# Side-chain changes in a minibinder against ribosome hibernation promoting factor

A protein rich in charged residues is a demanding partner: every polar group buried against it gives up water and needs something in return, while nonpolar side chains must find enough surface to pack against. Here that partner is ribosome hibernation promoting factor from Thermotogota, and the binder is a helical protein of 77 residues. All structures and binding outcomes below are computed, not measured.

Target: MDYRITGKGVEISDAIKNYLEKRLDKVDRVIYDDELVSFNVRIEKDGKNQYVVKFNMNLKGNIINVEERHPDIYTAIDFASDALEKQVKKLKEKIKNHDHRRSVPVERPLEEPGEFSPSDKISSVKRVSLLNMDLDEAVMQMEELNHKFLVFRNVNTGEINMLYRDEDGEIHLLEMAE

Starting binder: SRKEAYIRMLRVLMKIMLELQNELREAEEELEELEEDEEDEYEIEEIKEKIENIKFYMEIAMYYIEEIEELIKEEDQ

Predicted complex (target, then binder):
Amino acid sequence: MDYRITGKGVEISDAIKNYLEKRLDKVDRVIYDDELVSFNVRIEKDGKNQYVVKFNMNLKGNIINVEERHPDIYTAIDFASDALEKQVKKLKEKIKNHDHRRSVPVERPLEEPGEFSPSDKISSVKRVSLLNMDLDEAVMQMEELNHKFLVFRNVNTGEINMLYRDEDGEIHLLEMAE
Amino acid sequence: SRKEAYIRMLRVLMKIMLELQNELREAEEELEELEEDEEDEYEIEEIKEKIENIKFYMEIAMYYIEEIEELIKEEDQ
């Protein structure tokens, strides 16, 4: 699994890297290599003796953010790795359920045989695709991951929705109306 | 209409982008001041990481702006 790791207030030793790779092995088993666009890992020392482990994973434009903190760095890695695995499995289960619910083999509308991938016009592997989720899940991600904004496709309506946070920290929804 | 909703989304995203650009400018000015005064290396590294986080969110916002612009073009078809 290819990823970038940075540290703040903590030295990223070989022991930490090896432990992280071991814990991430379960996530790697459920991700195909062609699905992973980027994976950033950041480990910080926060306040007095608190470690914060942050994961930002892009799976074909599906962004997963995880943040866990604990006084013990290896425990923080464990919690973050477990949370990441859960979110990856949840994402892949949603994709599988969409395909399973179609009784006719319907080709994905975004796939065209023999044509260039749209990503060929983008100079980097940074792809952000609209996540398919319901509103409750989107609100939960805004709250749990402290996002400033989130654009997603609402699975209940099929329409694009947007959540954003105003200056007072309140979350607002933009949805298709009328 | 769907097009009107997309346009409202673009306006919010562009406002967010402007705020991020202002935050980036302020953070870069703070970094320059800290480097000139030879401040604590920990504070310099902290502001550098803040700058990288701001840039990351600007990239995401730009990607959403481009996607919404594509959707608006599809509505005009």
């Amino acid at each position: 699994m290819d990823y970038r790791i940075t540290g703040k207030g903590v030295e990223i030793s070989d022991a930490i890297k090896n432990y992280l790779e071991k814990r991430l092995d379960k996530v790697d088993r459920v991700i195909y290599d062609d699905e992973l666009v980027s994976f950033n890992v950041r480990i910080e020392k926060d306040g007095k003796n608190q470690y914060v482990v942050k994961f930002n994973m892009n799976l074909k434009g599906n962004i997963i953010n995880v943040e866990e903190r604990h006084p013990d760095i290896y425990t923080a890695i464990d919690f973050a790795s477990d949370a990441l695995e859960k979110q990856v499995k949840k994402l892949k289960e949603k994709i599988k359920n969409h395909d399973h619910r179609r009784s006719v083999p319907v080709e994905r509308p975004l796939e065209e045989p023999g044509e260039f991938s749209p990503s060929d016009k983008i100079s980097s592997v940074k792809r952000v695709s609209l996540l398919n989720m319901d509103l409750d899940e989107a609100v939960m991600q805004m709250e749990e991951l402290n996002h400033k904004f989130l654009v997603f496709r609402n699975v209940n309506t099929g329409e694009i929705n947007m959540l954003y946070r105003d200056e007072d920290g309140e979350i607002h929804l933009l949805e298709m109306a009328e | 209409s769907r097009k009107e909703a997309y346009i409202r989304m673009l306006r919010v995203l562009m406002k967010i982008m402007l705020e991020l650009q202002n935050e980036l400018r302020e953070a870069e000015e703070e970094l320059e001041e800290l480097e000139e005064d030879e401040e604590d290396e920990y504070e310099i590294e902290e502001i550098k990481e803040k700058i990288e986080n701001i840039k990351f969110y600007m990239e995401i916002a730009m990607y959403y702006i481009e996607e919404i612009e594509e959707l608006i073009k599809e509505e005009d078809q």

Each candidate is made from the current lead, the best design so far, and compared with it.

## The two binder helices

Candidate 1 makes R8E in helix 1, with E49N and Y63T in helix 2. The starting binder has no reliable placement on the target, so the old residues have no assignable partners. The set is computed to be neutral. The placement remains uncertain, and the starting design stays the current lead.

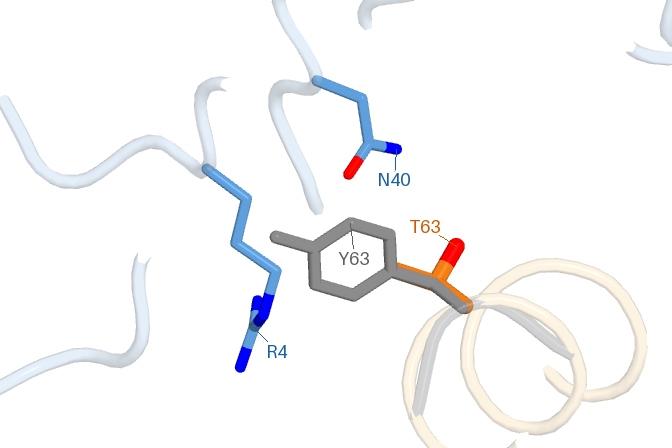
Y63T near target R4 and N40, with the old binder laid onto the new pose, the old side chain gray, the new one orange and target residues blue. These views use one predicted model apiece and draw its polar contacts as dashes; a bond that most other predictions lack is treated as absent in the text.

Candidate 2 replaces two nonpolar residues, again without known partners, through V12S and F56N. This is computed to be unfavorable. Losing hydrophobic surface may matter, but no dependable pose exists to explain the result.

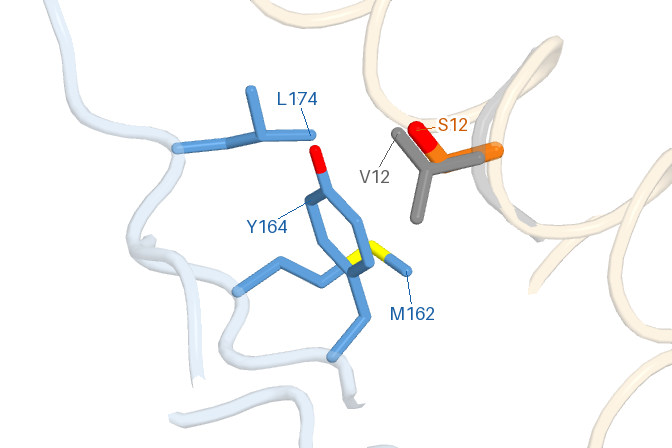
V12S near target M162, Y164 and L174, with the old binder laid onto the new pose.

Candidate 3 removes one hydroxyl and adds another with Y42F and A61T, both on the still unplaced helix 2. The pair is computed to be favorable and is carried forward. A pose emerges, with binder F42 against target G7 and K8, and binder T61 against target F149. Either contact might help settle the helix.

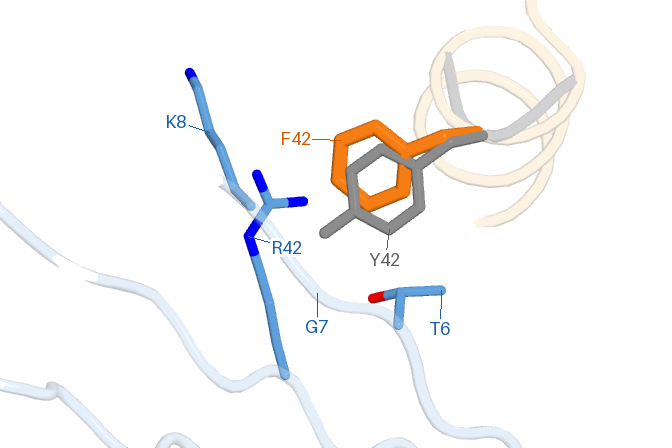
Y42F near target T6, G7, K8 and R42, with the old binder laid onto the new pose.

## Target F149 and the C-terminal stretch

Candidate 4 makes I60R and T61V, where binder I60 grazes target F149 and T61 rests on it. The combination is computed to be unfavorable and is dropped. The binder can no longer be placed reliably, and the effects of the added charge and the lost hydroxyl cannot be separated.

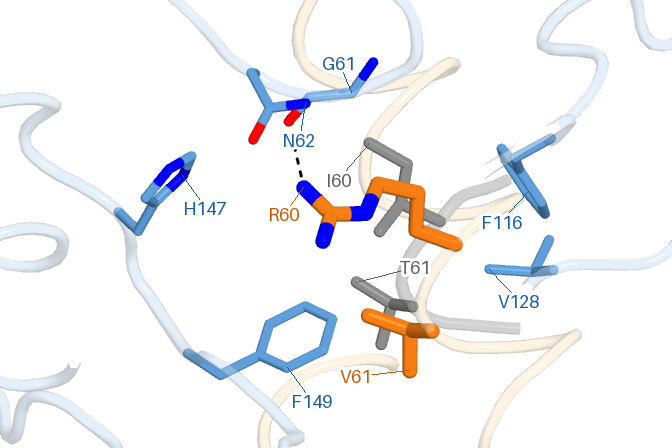
I60R and T61V, with target residues including V128, H147 and F149.

Candidate 5 combines A5L and F56I. Binder A5 touches target M176, while F56 lies against target N58 and I63. Computed to be strongly favorable, this becomes the current lead. The binder moves: its L5 spans target L174, E175 and M176, and its I56 only brushes target V10, I16, Y51 and I73. Binder E49 reaches target S13 and hydrogen-bonds to the backbone of D14, despite their like charges. Leucine's longer reach plausibly anchors helix 1, though removing the phenyl ring may also free helix 2 to move.

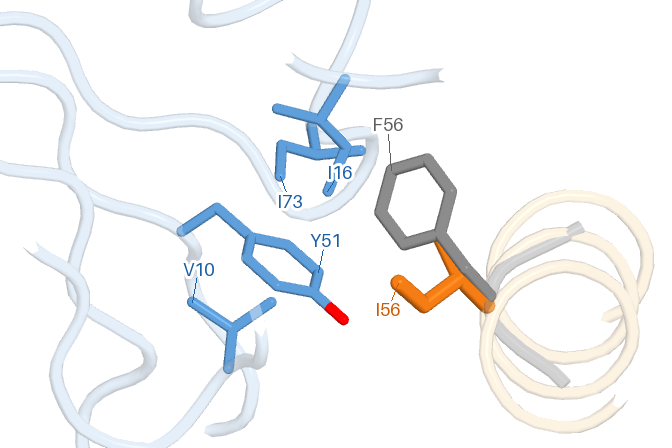
F56I near target V10, I16, Y51 and I73, with the old binder laid onto the new pose.

## Polar contacts along the helices

Candidate 6 makes K15R and Y63T. Binder K15 forms a salt bridge with target E167, and Y63 lies on target H70 and P71. The result is computed to be unfavorable. In a shifted pose, binder R15 hydrogen-bonds to the backbone of target R165, T63 meets target V125, and binder E49 loses its partners. Threonine may be too small to replace the ring.

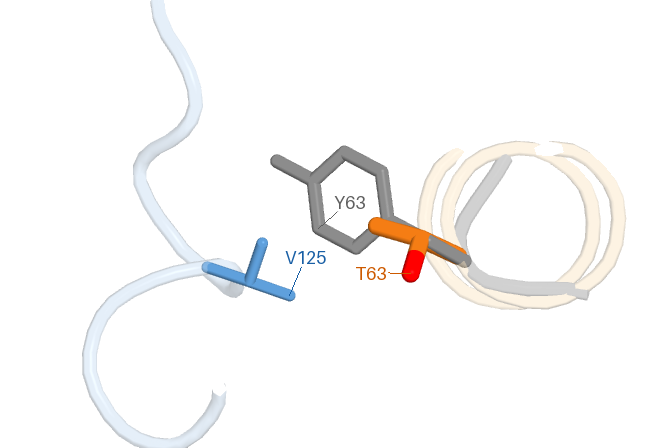
Y63T near target V125, with the old binder laid onto the new pose.

In candidate 7 the changes are E52H and N53V. Binder E52 has no consistent partner, whereas N53 hydrogen-bonds to target S13. Together they are computed to be strongly unfavorable, and no trustworthy pose remains. Valine's side chain cannot make that hydrogen bond, a likely cost, although the histidine may contribute.

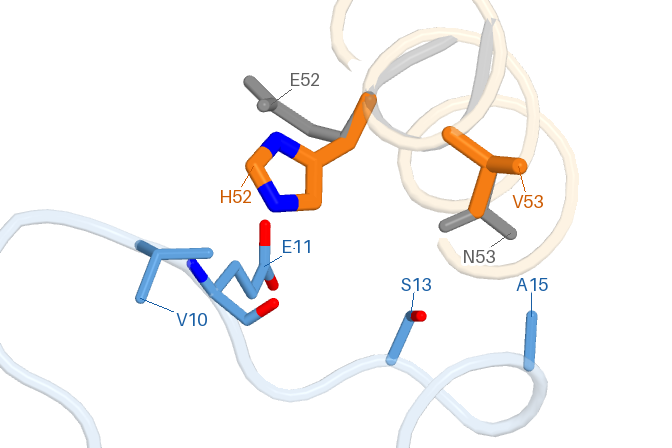
E52H and N53V near target V10, E11, S13 and A15, with the variant laid onto the earlier pose.

Candidate 8 neutralizes two acids with E23A and E59Q. Binder E23 pairs with target K148, and E59 pairs with target K45 while hydrogen-bonding to Y51. This is computed to be strongly unfavorable. The binder shifts, leaving A23 without a stable contact and Q59 against target I63. The two salt bridges, one per helix, probably help hold the binder in register, though their separate shares are unknown.

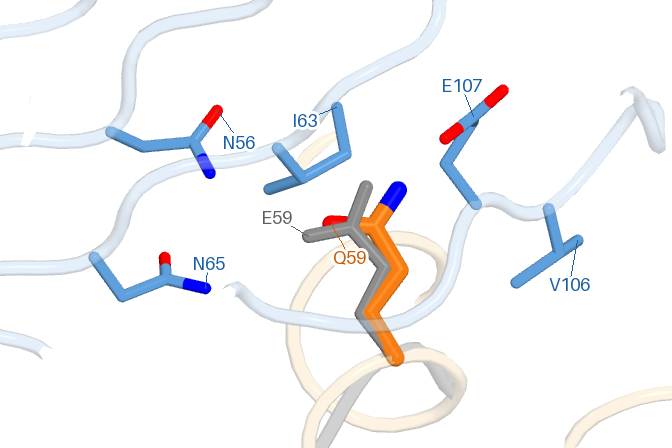
E59Q near target N56, I63 and N65, with the old binder laid onto the new pose.

## Around target D14, K45 and D72

Candidate 9 makes E49N and Y64A. Binder E49 sits by target S13 and D14, while Y64 hydrogen-bonds to target D72 and packs against D72, F149 and V151. The outcome is computed to be neutral, so the current lead stands. In a different pose, binder N49 hydrogen-bonds to target S38 and N56, and A64 retains only target F149. Binder N53 and E59 lose their polar links, but new contacts, including a salt bridge from binder D40 to target R42, may compensate.

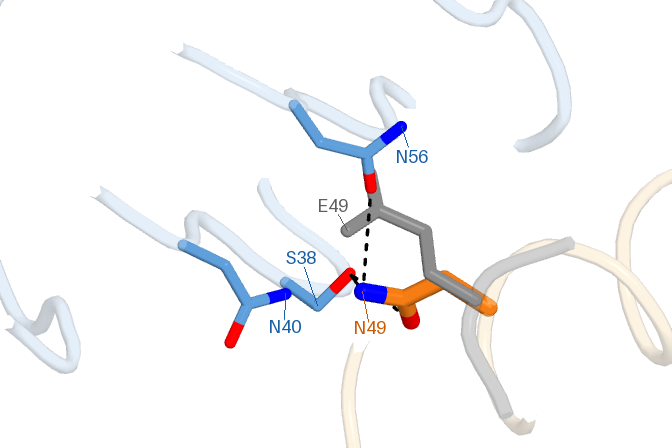
E49N near target S38, N40 and N56, with the old binder laid onto the new pose.

Candidate 10 pairs the same E49N with I60R, where the isoleucine lies against target D72 and Y74. It too is computed to be neutral and is not kept. The binder moves again, with N49 hydrogen-bonding to target S38, N56 and N58, and R60 only skimming target H147 and F149. The lost links of binder N53 and E59 again seem to be traded evenly for new ones.

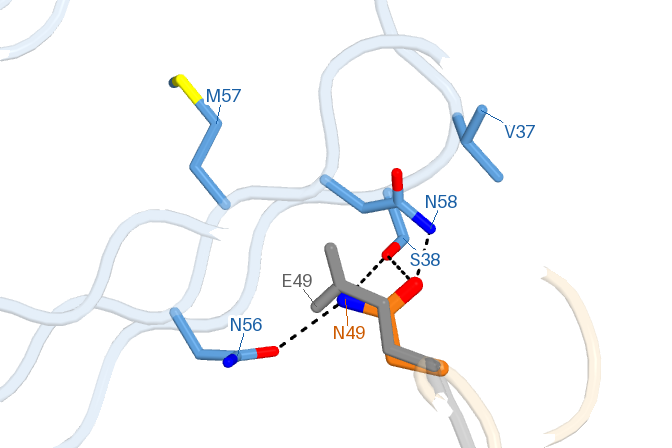
E49N near target S38, N56 and N58, with the old binder laid onto the new pose.

Candidate 11 makes R8E and E59D. Binder R8 rests on target L174, and E59 engages target K45 and Y51. These changes are computed to be unfavorable. E8 still touches L174 and D59 keeps the salt bridge, but the hydrogen bond to Y51 disappears. Aspartate is perhaps too short to serve both partners, and the charge reversal at position 8 may also cost something.

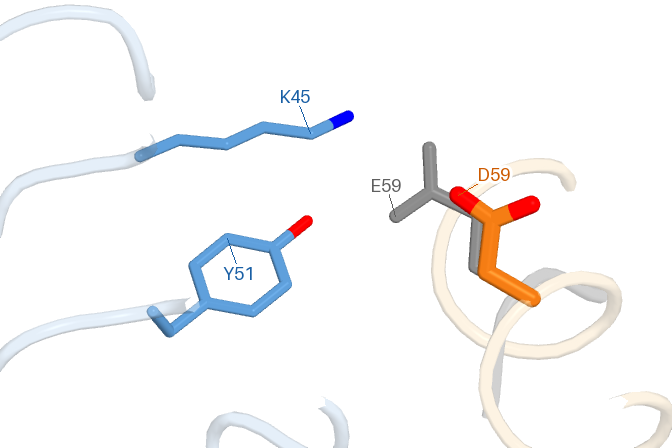
E59D with target K45 and Y51.

Candidate 12 brings together K15R and I60R, replacing the lysine paired with target E167 and the isoleucine on target D72 and Y74. The pairing is computed to be favorable and becomes the current lead. Binder R15 only grazes target Y164 and R165. R60, however, packs against target D72 and F149, forming a salt bridge with the first and a hydrogen bond to the backbone of the second. Binder Y64 also gains a hydrogen bond to target T75. Arginine's long, charged side chain plausibly suits this mixed patch, but context matters, since neither change brings a gain in its earlier combinations.

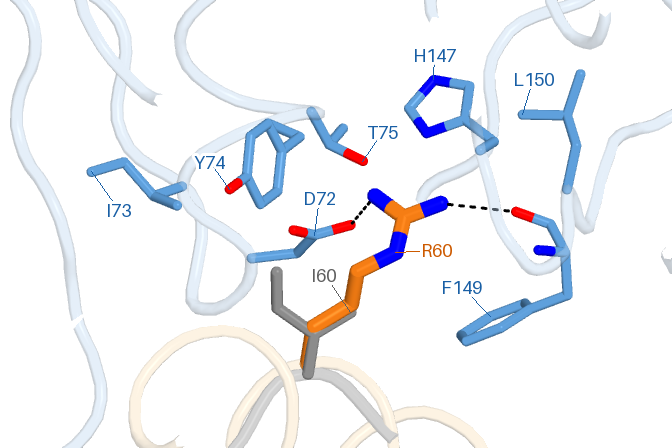
I60R with target residues including D72, Y74, T75 and F149.

## The target's sheet face and its edges

Candidate 13 makes E43D, E45Q and E67F. Binder E43 and E45 have no lasting contacts, and E67 lies against target V128. The trio is computed to be favorable, and all three are carried forward. D43 and Q45 remain unengaged, while F67 packs against target L130 and I160, and binder L71 also reaches I160. A phenyl ring suits these aliphatic side chains better than a carboxylate, making it the likeliest contributor, though it is not tested alone.

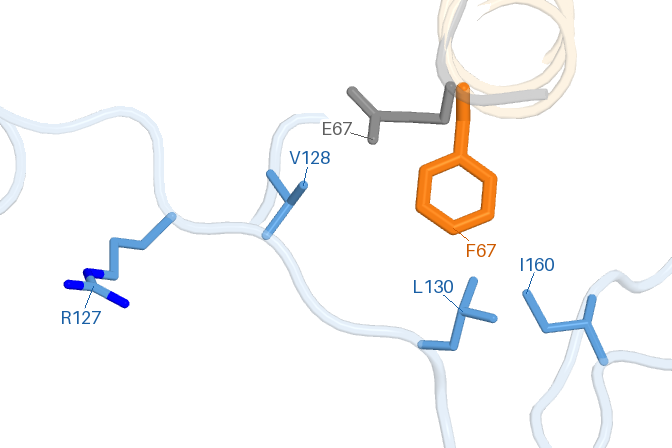
E67F with target R127, V128, L130 and I160.

Candidate 14 tries R8K and Y64D. Binder R8 touches target L174, and Y64 contacts target D72, T75, F149 and V151. The effect is computed to be strongly unfavorable. K8 keeps L174 and D64 still meets F149 and V151, but the pose shifts and binder Y57 and E59 lose polar links. Since alanine at position 64 is tolerated in candidate 9, placing a charge on nonpolar surface may matter more than losing the ring.

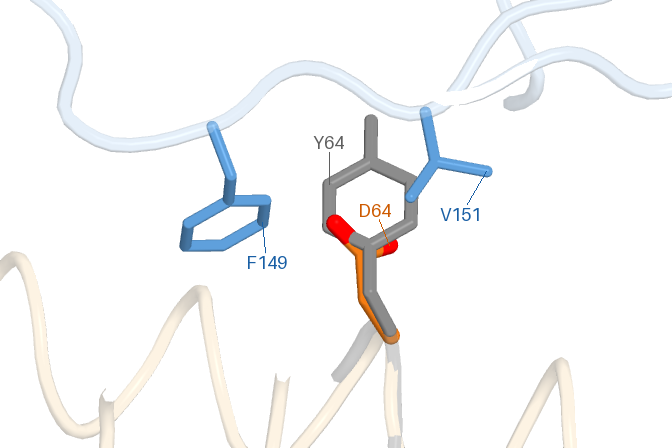
Y64D near target F149 and V151, with the old binder laid onto the new pose.

Candidate 15 makes L5A and E23W, where binder L5 covers target L174 through M176 and E23 pairs with target K148. It is computed to be strongly unfavorable. The binder shifts, A5 reaches only M176, and W23 lies on K148 without a salt bridge. Both losses may count, consistent with candidates 5 and 8.

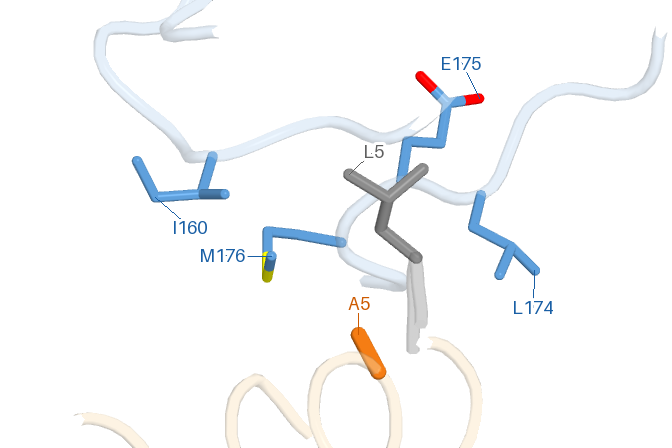
L5A with target I160, L174, E175 and M176.

Candidate 16 makes S1T and R15Q, at binder residues that lightly touch target M176 and Y164, respectively. The pair is computed to be strongly unfavorable. T1 still brushes M176, and Q15 has no consistent partner. Farther away, binder Y57 and Y64 lose their hydrogen bonds to target H147 and T75. The local contacts do not explain so large an effect.

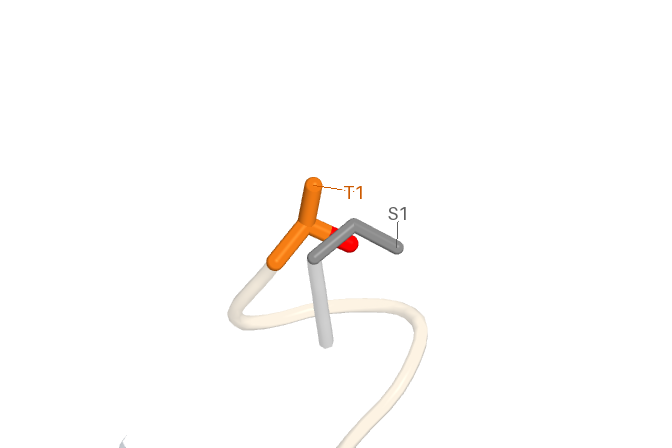
S1T, with no target residue close enough to be drawn.

## The whole interface

The best design overall is candidate 13, computed to be strongly favorable relative to the start, with a confidently predicted interface. It carries A5L, K15R, Y42F, E43D, E45Q, F56I, I60R, A61T and E67F.

Final binder: SRKELYIRMLRVLMRIMLELQNELREAEEELEELEEDEEDEFDIQEIKEKIENIKIYMERTMYYIEFIEELIKEEDQ

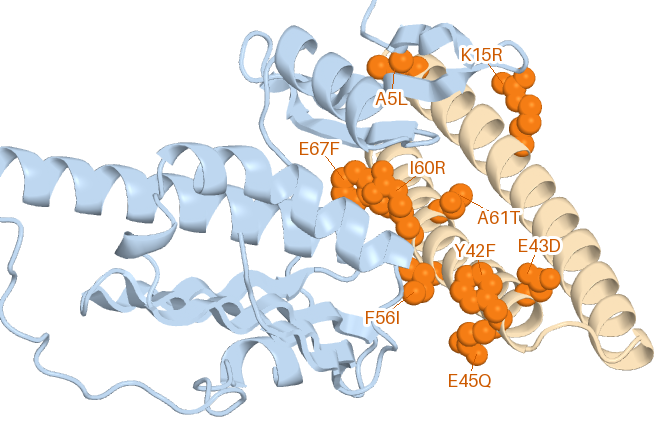
The final complex, with the target pale blue, the binder pale orange and side chains that differ from the start as orange spheres.

The predictions favor nonpolar packing across the target's sheet. On binder helix 1, leucine at position 5 covers target L174 through M176, while M9, V12, L13 and I16 cover the surface around target F149 and M162. On helix 2, tyrosines at 57, 63 and 64 meet mixed surfaces, and phenylalanine at 67 meets target L130 and I160.

Around this packing, they favor matched polar groups: glutamate at binder 23 for target K148, glutamate at 59 for target K45 and Y51, asparagine at 53 for target S13, and arginine at 60 for target D72, accompanied by arginine at 15. They disfavor combinations that shrink binder 5 or 63, neutralize 15, 23 or 59, shorten 59, make 53 nonpolar, or put an acid at 64. Because every candidate carries several changes, these preferences at single positions remain inferences.